The target, a MafI family immunity protein from Enterobacterales (possibly one domain of it), has a single tryptophan, which lies in the largely helical site addressed here by a 120-residue nanobody. All structures and binding outcomes below are computed, and none has been measured.

Target sequence: MRSEIDYSEIREAILSLLSVYSEIIEADTYSAVMHYLQHGEYEMAFEGLLIDLINAKFEKQKINIDYYLSLGQVLGLDKNTVFNPNFWNDFVNYLYK

Starting nanobody: QVQLQESGGGLVQAGGSLRLSCAASGSISRLNIMGWYRQAPGKQRELLASIFGGGNAKYADSVKDRFTISRDNAKNTVYLQINSLKPEDTAVYYCNSKQFLSPDAWEDYWGQGTQVTVSS

The predicted pose of the binder on its target:
């Protein structure tokens, strides 16, 4: 039996990324992610944030990478993306290579 | 609660193969990782492979060329194909399910283990 998705938990997990990496996140990125979260666009929030974090070469050791890969999959980003058709491969490679 | 039932262990000659199965039942979170571990006498339990709900897999360096993890979500079953077996692979093999509650909190569920014995 599948659990229902609790979007408040997803929102909090994304906000945690903003907090952990606040020193490297550009103001425009922060504003865009907050806008997506406010409008329930969790896929855009997560993908957009991770694209920018990867480009900034974030220190992945500061987070539970297994959790965030699972979260991306629950959001369906392993099958369809909004911004970058290669996002999932880039994300997996960044976390685990 | 999650219950895990393992099968497929046994005695095999060196160079042989086995396919281990782990059937999961109960309240399985969409935020989960399933894994296979082993523990030989006098050694610590070691992670061999893990697989996400979407099918991405990770492997320990020691086994990445010989072991394959796979997942059938319709059956809630995870498999470990173990090939080119060596006497050093002799151990009790355990299935694990990690059910995330948050980035910093999870529950681990374990099977009872299945013995794999590799004769030379």
């Amino acid at each position: 039996m599948r659990s229902e998705i609790d979007y408040s938990e997803i929102r909090e997990a994304i906000l945690s990324l903003l907090s952990v990496y606040s020193e490297i996140i550009e103001a425009d990125t922060y504003s865009a992610v907050m806008h997506y979260l406010q409008h329930g666009e969790y896929e855009m929030a997560f993908e957009g944030l991770l694209i920018d974090l990867i480009n900034a070469k974030f220190e992945k050791q500061k987070i539970n990478i297994d959790y965030y890969l699972s979260l991306g999959q629950v959001l369906g980003l392993d099958k369809n993306t909004v911004f970058n058709p290669n996002f999932w491969n880039d994300f997996v490679n960044y976390l685990y290579k | 609660q999650v219950q895990l039932q393992e099968s497929g262990g046994g005695l095999v000659q060196a160079g042989g193969s086995l396919r281990l199965s782990c059937a999961a039942s109960g309240s399985i979170s969409r935020l989960n990782i399933m894994g296979w571990y082993r523990q030989a006498p006098g050694k610590q339990r070691e992670l061999l492979a893990s697989i996400f709900g979407g099918g991405n897999a990770k492997y320990a360096d020691s086994v990445k060329d010989r072991f394959t993890i796979s997942r059938d979500n319709a059956k809630n079953t995870v498999y470990l194909q173990i090939n080119s077996l060596k006497p050093e692979d002799t151990a009790v093999y355990y299935c694990n399910s990690k059910q995330f509650l948050s980035p910093d909190a999870w529950e681990d569920y374990w099977g009872q283990g299945t013995q794999v014995t590799v004769s030379s």

Numbering is sequential along each chain rather than by an antibody scheme. In the starting model, all three nanobody CDR loops meet the target's helical stretch from Asp66 to Val74, and CDR2 also reaches the target's Trp88 and Tyr96. Each design edits the nanobody in the best design so far and is compared with it.

## Design 1

The CDR2 edits are Phe52 to Tyr and Lys58 to Ile. Phe52 packs against target Asp66, Leu69 and Ser70, while Lys58 forms a salt bridge with Asp66 and rests on Tyr96. The predicted binding verdict is much worse. No reliable pose emerges, so the added hydroxyl and the lost charge cannot be judged separately. The starting nanobody stays.

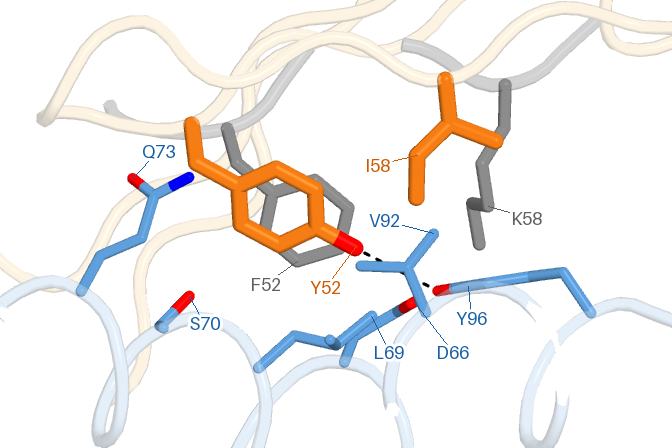
Phe52 to Tyr and Lys58 to Ile near target Asp66, Leu69 and Tyr96, with old side chains gray, new ones orange and target residues blue. Here and below, any dashes link polar atoms that lie close in one sampled model; the description keeps to bonds found in a majority of the models.

## Design 2

Asn56 to Thr accompanies Lys58 to Ile, both in CDR2. Asn56 lies against target Leu69 and hydrogen-bonds to Trp88; Lys58 meets Asp66 and Tyr96. Looking at this pair, the predicted verdict is favorable, and both edits carry forward.

Thr56 keeps the Trp88 bond and packs on target Val92, plausibly helped by its methyl group. Ile58 still rests on Tyr96, and binder Lys98 takes over the Asp66 salt bridge. Since isoleucine is acceptable here, suspicion for design 1 shifts toward Tyr52.

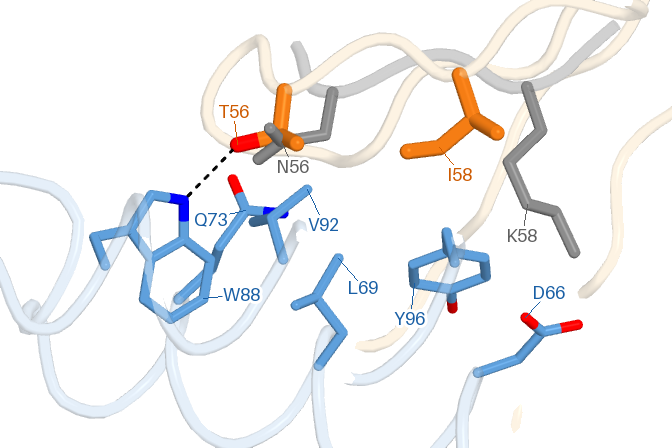
Asn56 to Thr and Lys58 to Ile with target Asp66, Trp88, Val92 and Tyr96.

## Design 3

In CDR3, Phe100 to Leu joins Ser102 to Trp. Phe100 packs against target Asn64, Asp66 and Tyr67, while Ser102 grazes Glu9 and Tyr67. The pair likely disfavors complex formation and is dropped. The nanobody adopts a different pose, with Leu100 just reaching target Ser16 and Trp102 making no lasting contact. Losing the flat ring or adding bulk nearby could each unseat the loop.

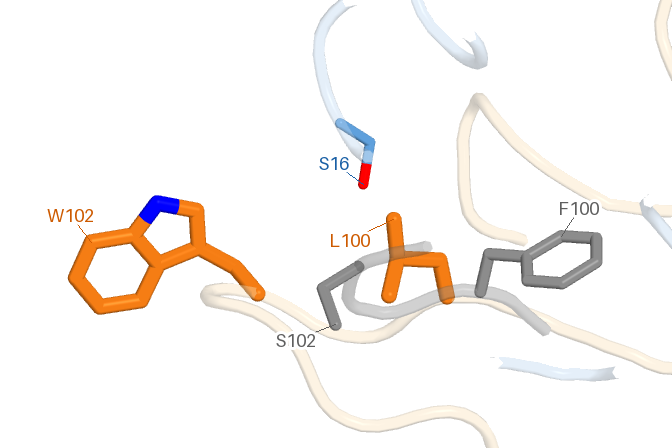
Phe100 to Leu and Ser102 to Trp with target Ser16, the old binder laid onto the new pose.

## Design 4

Leu31 to Lys in CDR1 comes with Pro103 to Phe in CDR3. Leu31 sits against target Ser70, Leu71 and Val74; Pro103 rests on Tyr67 and bonds through its backbone to Asn64. Predicted binding worsens sharply, and neither edit is kept.

Lys31 gains a salt bridge with target Glu9 and packs on Tyr67 and Val74, but leaves Ser70 and Leu71. Phe103 reaches target Ala13, Ser16, Tyr67 and Tyr68 but loses the Asn64 bond. The new contacts probably cannot repay putting a charge in a greasy patch and giving up proline's rigidity.

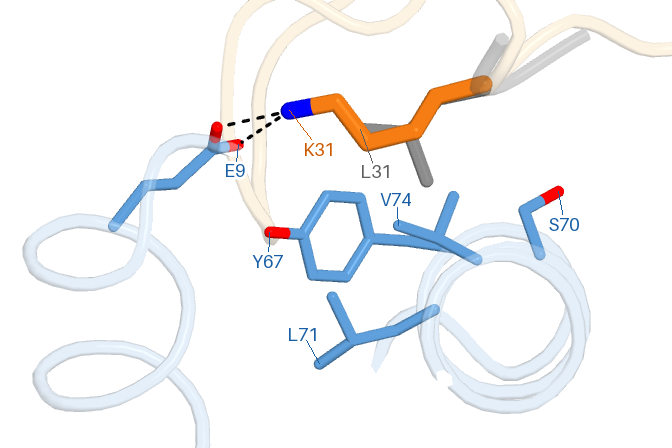
Leu31 to Lys with target Glu9, Tyr67, Leu71 and Val74.

## Design 5

The edits are Ile28 to Phe, at a CDR1 position without stable target contact, and Phe52 to Tyr, on target Asp66, Leu69 and Ser70. The computed verdict is unfavorable, so design 2 stands. Phe28 only brushes target Arg2, while Tyr52 hydrogen-bonds to Asp66 and Tyr96 and still packs on Leu69 and Ser70. Both designs with Tyr52 fare worse, suggesting that its bonds do not cover the cost of taking a hydroxyl out of water.

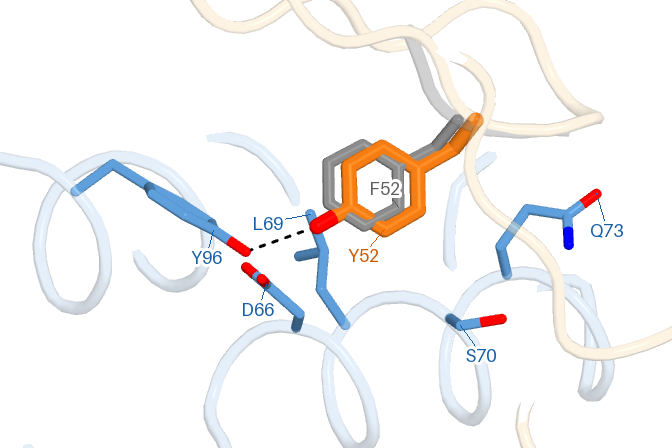
Phe52 to Tyr with target Asp66, Leu69, Ser70 and Tyr96.

## Design 6

Gly53 to Asn and Ala57 to Glu alter CDR2, where Gly53 skims target Gln73 and Ala57 has no regular partner. Together they likely favor complex formation, and both are kept.

Neither new side chain adds a firm contact. Elsewhere, binder Arg30 gains a hydrogen bond to the backbone of target Val74 and Thr56 settles on Leu69, while binder Leu31 loses Leu71. The benefit may be indirect, through loop shape.

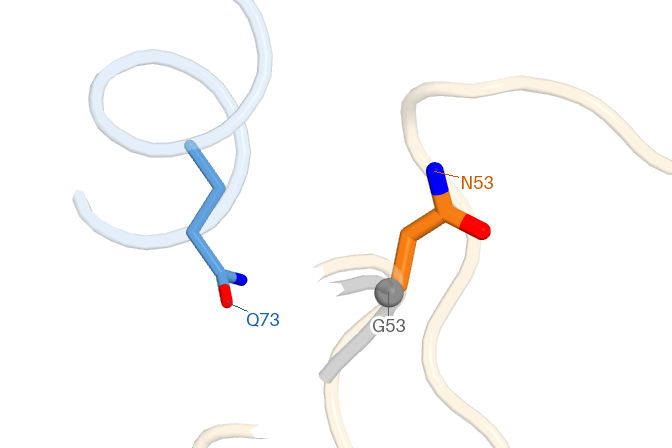
Gly53 to Asn beside target Gln73.

## Design 7

Gly55 to Trp in CDR2 is paired with Ser102 to Val in CDR3. The Gly55 backbone hydrogen-bonds to target Gln73, and Ser102 lightly touches Tyr67. The predicted verdict is far worse, so design 6 stays. The model finds no dependable pose. A large ring may distort a turn that relies on glycine's flexibility, though Val102 could also contribute.

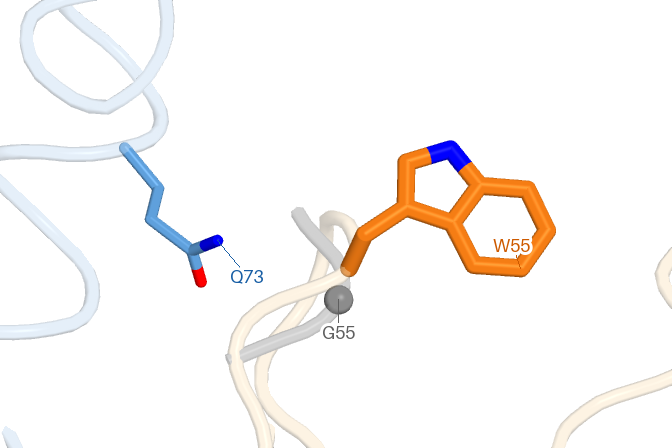
Gly55 to Trp beside target Gln73.

## Design 8

The CDR1 edits are Asn32 to Ser and Ile33 to Val. Asn32 has no stable target contact, and Ile33 packs against target Asp66. Looking at these two, the computed verdict is favorable, and they join the best design so far.

The Ser32 backbone bonds to target Ser70, while Val33 withdraws from Asp66. Binder Leu31 gains target Tyr67 and Leu71, and Phe100 trades Asn64 for Ser70, though binder Lys98 loses its Asp66 salt bridge. Smaller side chains may let the loops sit closer to the helix.

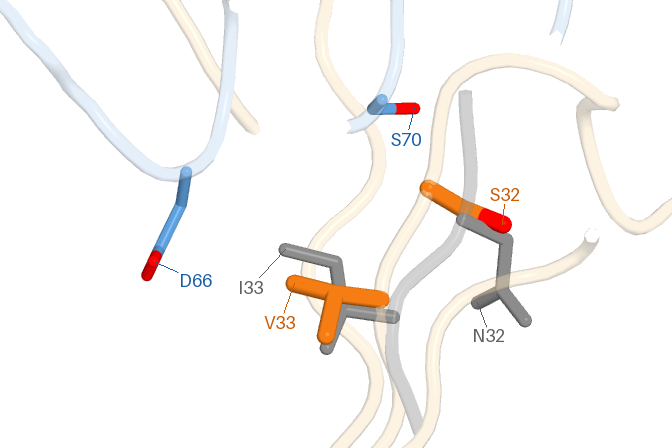
Asn32 to Ser and Ile33 to Val with target Asp66 and Ser70.

## Design 9

Ile28 to Leu comes with Lys98 to Tyr in CDR3. Ile28 has no regular partner, and Lys98 now only grazes target Asp66. The pair likely disfavors complex formation strongly and is dropped. Leu28 brushes target Met1, and Tyr98 makes no lasting contact. The contacts do not explain so large a loss, though a positive charge near Asp66 may matter.

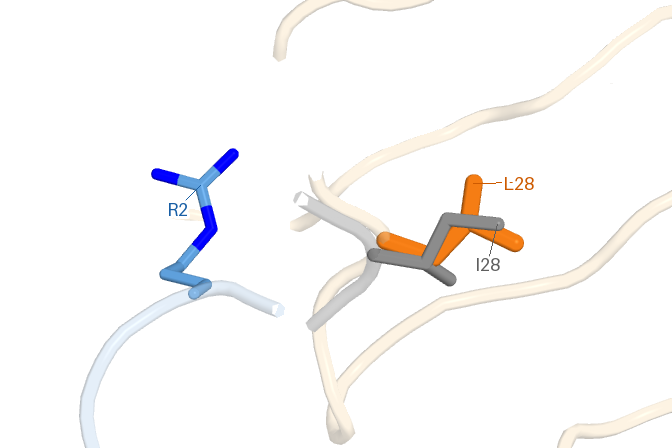
Ile28 to Leu near target Arg2.

## Design 10

Ser27 to Thr in CDR1 accompanies Phe100 to Ile. Ser27 skims target Arg2, and Phe100 covers Asp66, Tyr67 and Ser70. Predicted binding worsens greatly, leaving design 8 in place.

Thr27 has no stable contact, and Ile100 loses target Ser70. The Ser32 bond to Ser70, Leu31 on Ile5 and Pro103 on Ala13 also disappear, although Lys98 regains target Asp66 and Phe52 reaches Tyr96. As with leucine in design 3, an aliphatic side chain seems a poor substitute for the ring.

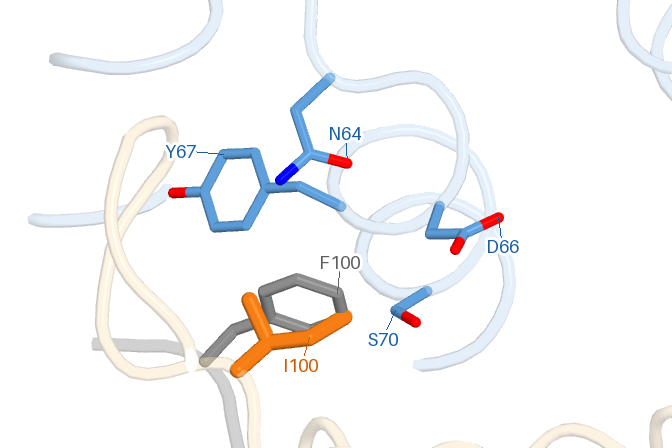
Phe100 to Ile with target Asn64, Asp66, Tyr67 and Ser70.

## Design 11

The edits are Phe52 to Val and Gly54 to Asp. Phe52 lies on target Asp66, Leu69 and Ser70, and the Gly54 backbone bonds to Gln73. The computed verdict is strongly unfavorable, and neither is kept. No trustworthy pose results. Valine may be too short to cover the helix, and aspartate may strain the turn or repel target Asp78.

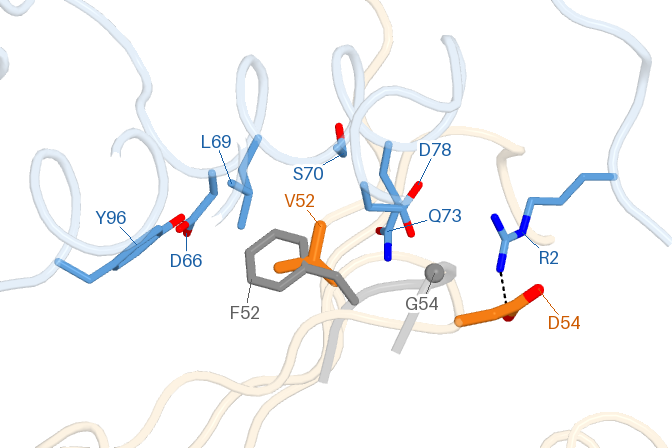
Phe52 to Val and Gly54 to Asp with target Asp66, Leu69, Gln73 and Asp78.

## Design 12

Ile58 to Thr is paired with Leu101 to Tyr in CDR3. Ile58 rests on target Tyr96, and Leu101 just reaches Glu9. These edits likely disfavor complex formation and are dropped. Thr58 retains Tyr96, and Tyr101 only brushes target Arg2 and Glu9. Binder Phe52 gains Tyr96, but Phe100 loses Ser70. Threonine may offer the tyrosine ring too little nonpolar surface, though either edit could be responsible.

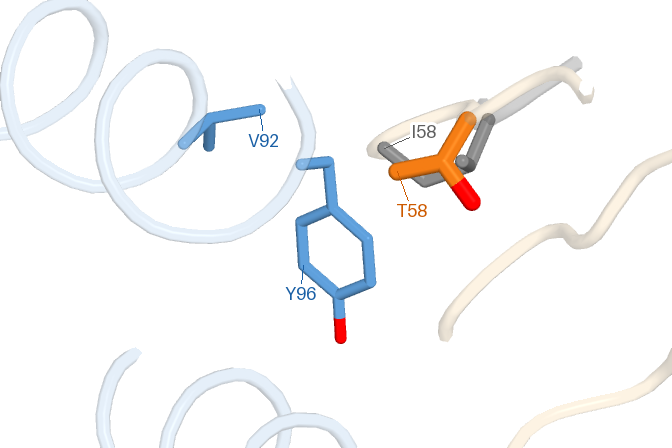
Ile58 to Thr with target Val92 and Tyr96.

## Design 13

Ile28 to Val, at a position without firm contact, joins Gly54 to Lys, at the backbone bond to target Gln73. The predicted verdict is much worse, so design 8 remains. Val28 finds no partner, and Lys54 leans on Gln73 without the hydrogen bond. Binder Arg30 gains target Glu4, while Phe100 loses Ser70. With both charges faring badly at position 54, backbone geometry looks a likelier cause than charge.

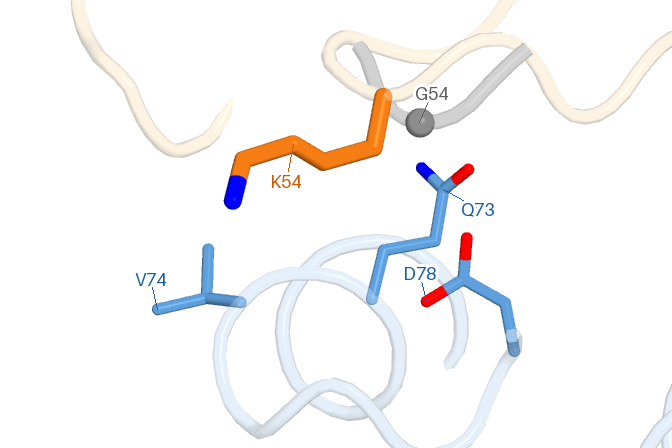
Gly54 to Lys with target Gln73, Val74 and Asp78.

## Design 14

The CDR3 edits are Leu101 to Ile and Trp106 to Asp. The old residues only graze target Glu9 and Asn64, respectively. Looking at this pair, the predicted verdict is very unfavorable, and both are discarded. No convincing pose appears. Such light contacts cannot account for this; Trp106 may support the loop itself.

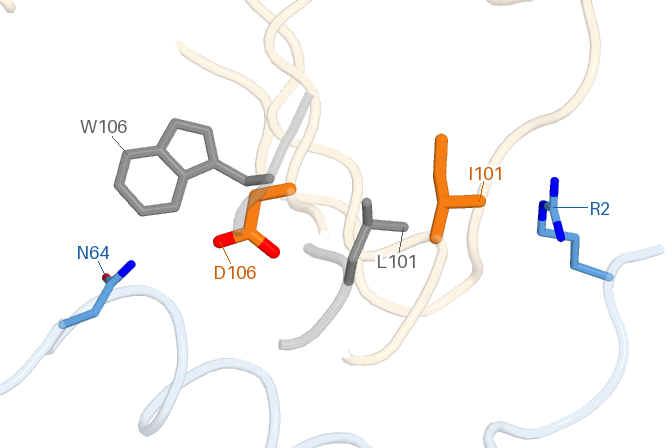
Leu101 to Ile and Trp106 to Asp with target Arg2 and Asn64, the variant laid onto the earlier design's pose.

## Design 15

Ile28 to Phe returns with Ser32 to Asn. Ile28 lacks a stable contact, and the Ser32 backbone bonds to target Ser70. The pair likely leaves complex formation about unchanged, and design 8 stays.

Phe28 skims target Met1, binder Arg30 gains Ser3, and Leu31 loses Ile5. Asn32 keeps the Ser70 bond, so that bond does not require serine. The apparent tolerance of Phe28 also points toward Tyr52 as the liability in design 5.

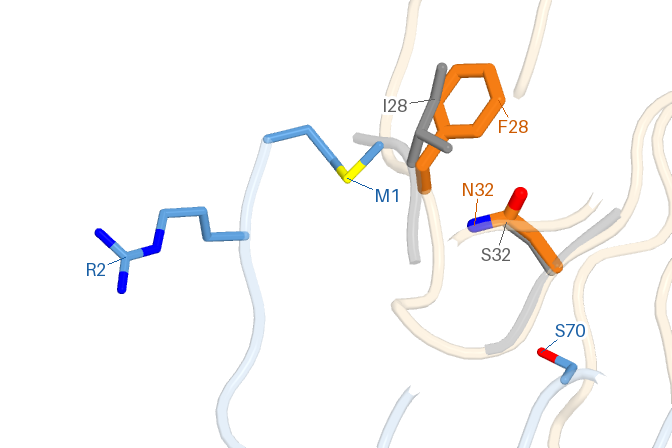
Ile28 to Phe and Ser32 to Asn with target Met1, Arg2 and Ser70.

## Design 16

Leu31 to Asn comes with Pro103 to Asp. Leu31 nestles among target Ile5, Tyr67, Ser70, Leu71 and Val74; Pro103 packs on Ala13, Tyr67 and Tyr68 and bonds to Asn64. Predicted binding worsens severely, and neither edit survives. The model cannot place the nanobody reliably, probably because polar side chains now face two largely hydrophobic patches.

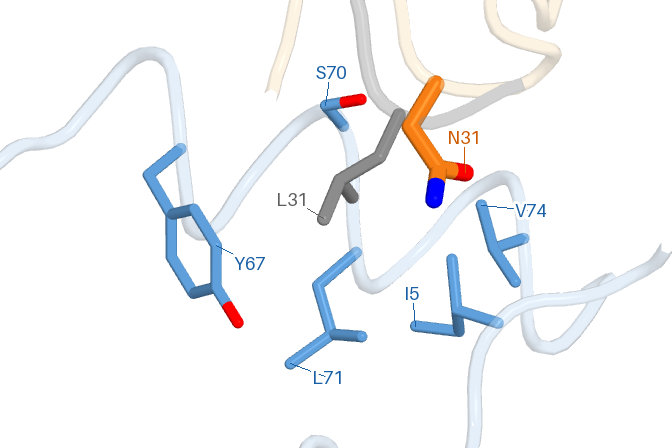
Leu31 to Asn with target Ile5, Tyr67, Leu71 and Val74, the variant laid onto the earlier design's pose.

## Design 17

Ser29 to Thr in CDR1 accompanies Gly54 to Gln. Ser29 brushes target Arg2, and Gly54 makes its backbone bond to Gln73. The computed verdict is unfavorable, and both are dropped. Thr29 touches Arg2 just as lightly, while Gln54 packs on Gln73 without the bond. Even a neutral side chain seems to disturb this turn.

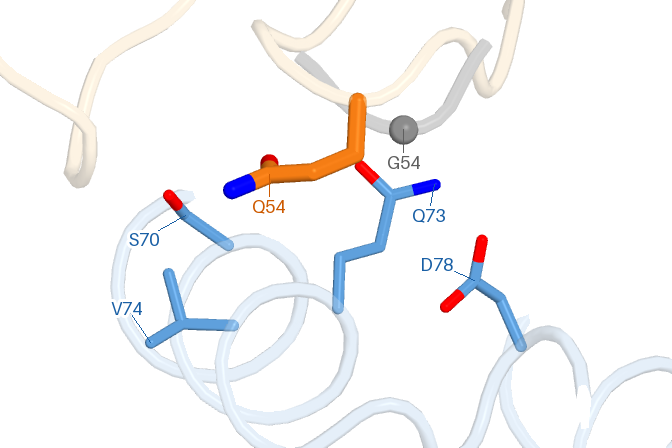
Gly54 to Gln with target Ser70, Gln73, Val74 and Asp78.

## What the target wants

The best overall is design 8, predicted to bind far better than the start, with a confidently modelled interface. It carries Asn32 to Ser, Ile33 to Val, Gly53 to Asn, Asn56 to Thr, Ala57 to Glu and Lys58 to Ile.

Final nanobody: QVQLQESGGGLVQAGGSLRLSCAASGSISRLSVMGWYRQAPGKQRELLASIFNGGTEIYADSVKDRFTISRDNAKNTVYLQINSLKPEDTAVYYCNSKQFLSPDAWEDYWGQGTQVTVSS

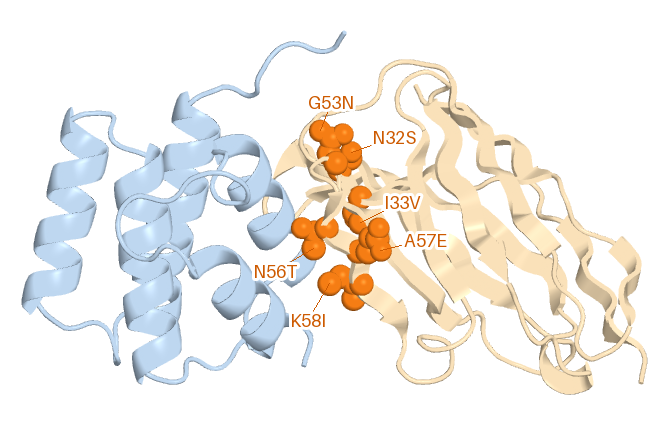
The final complex, with the target pale blue, the binder pale orange and side chains that differ from the start as orange spheres.

Because edits come in pairs, preferences at single positions are inferences. The predictions favor nonpolar cover for the target's Asp66 to Val74 stretch: leucine at binder position 31, phenylalanine at 52 and 100, and proline at 103 against target Tyr67 and Tyr68. Beside these, binder Thr56 suits target Leu69, Trp88 and Val92, Ile58 suits Tyr96, and Arg30 pairs with Glu4. Backbone bonds link binder positions 32, 54 and 103 to target Ser70, Gln73 and Asn64, and the predictions favor keeping glycine at binder positions 54 and 55.

They disfavor polar side chains at binder position 31, a hydroxyl on Phe52, and aliphatic replacements for either phenylalanine. They also counsel caution with lightly contacting binder residues such as Lys98 and Trp106, and against trading snug packing for an extra salt bridge or hydrogen bond.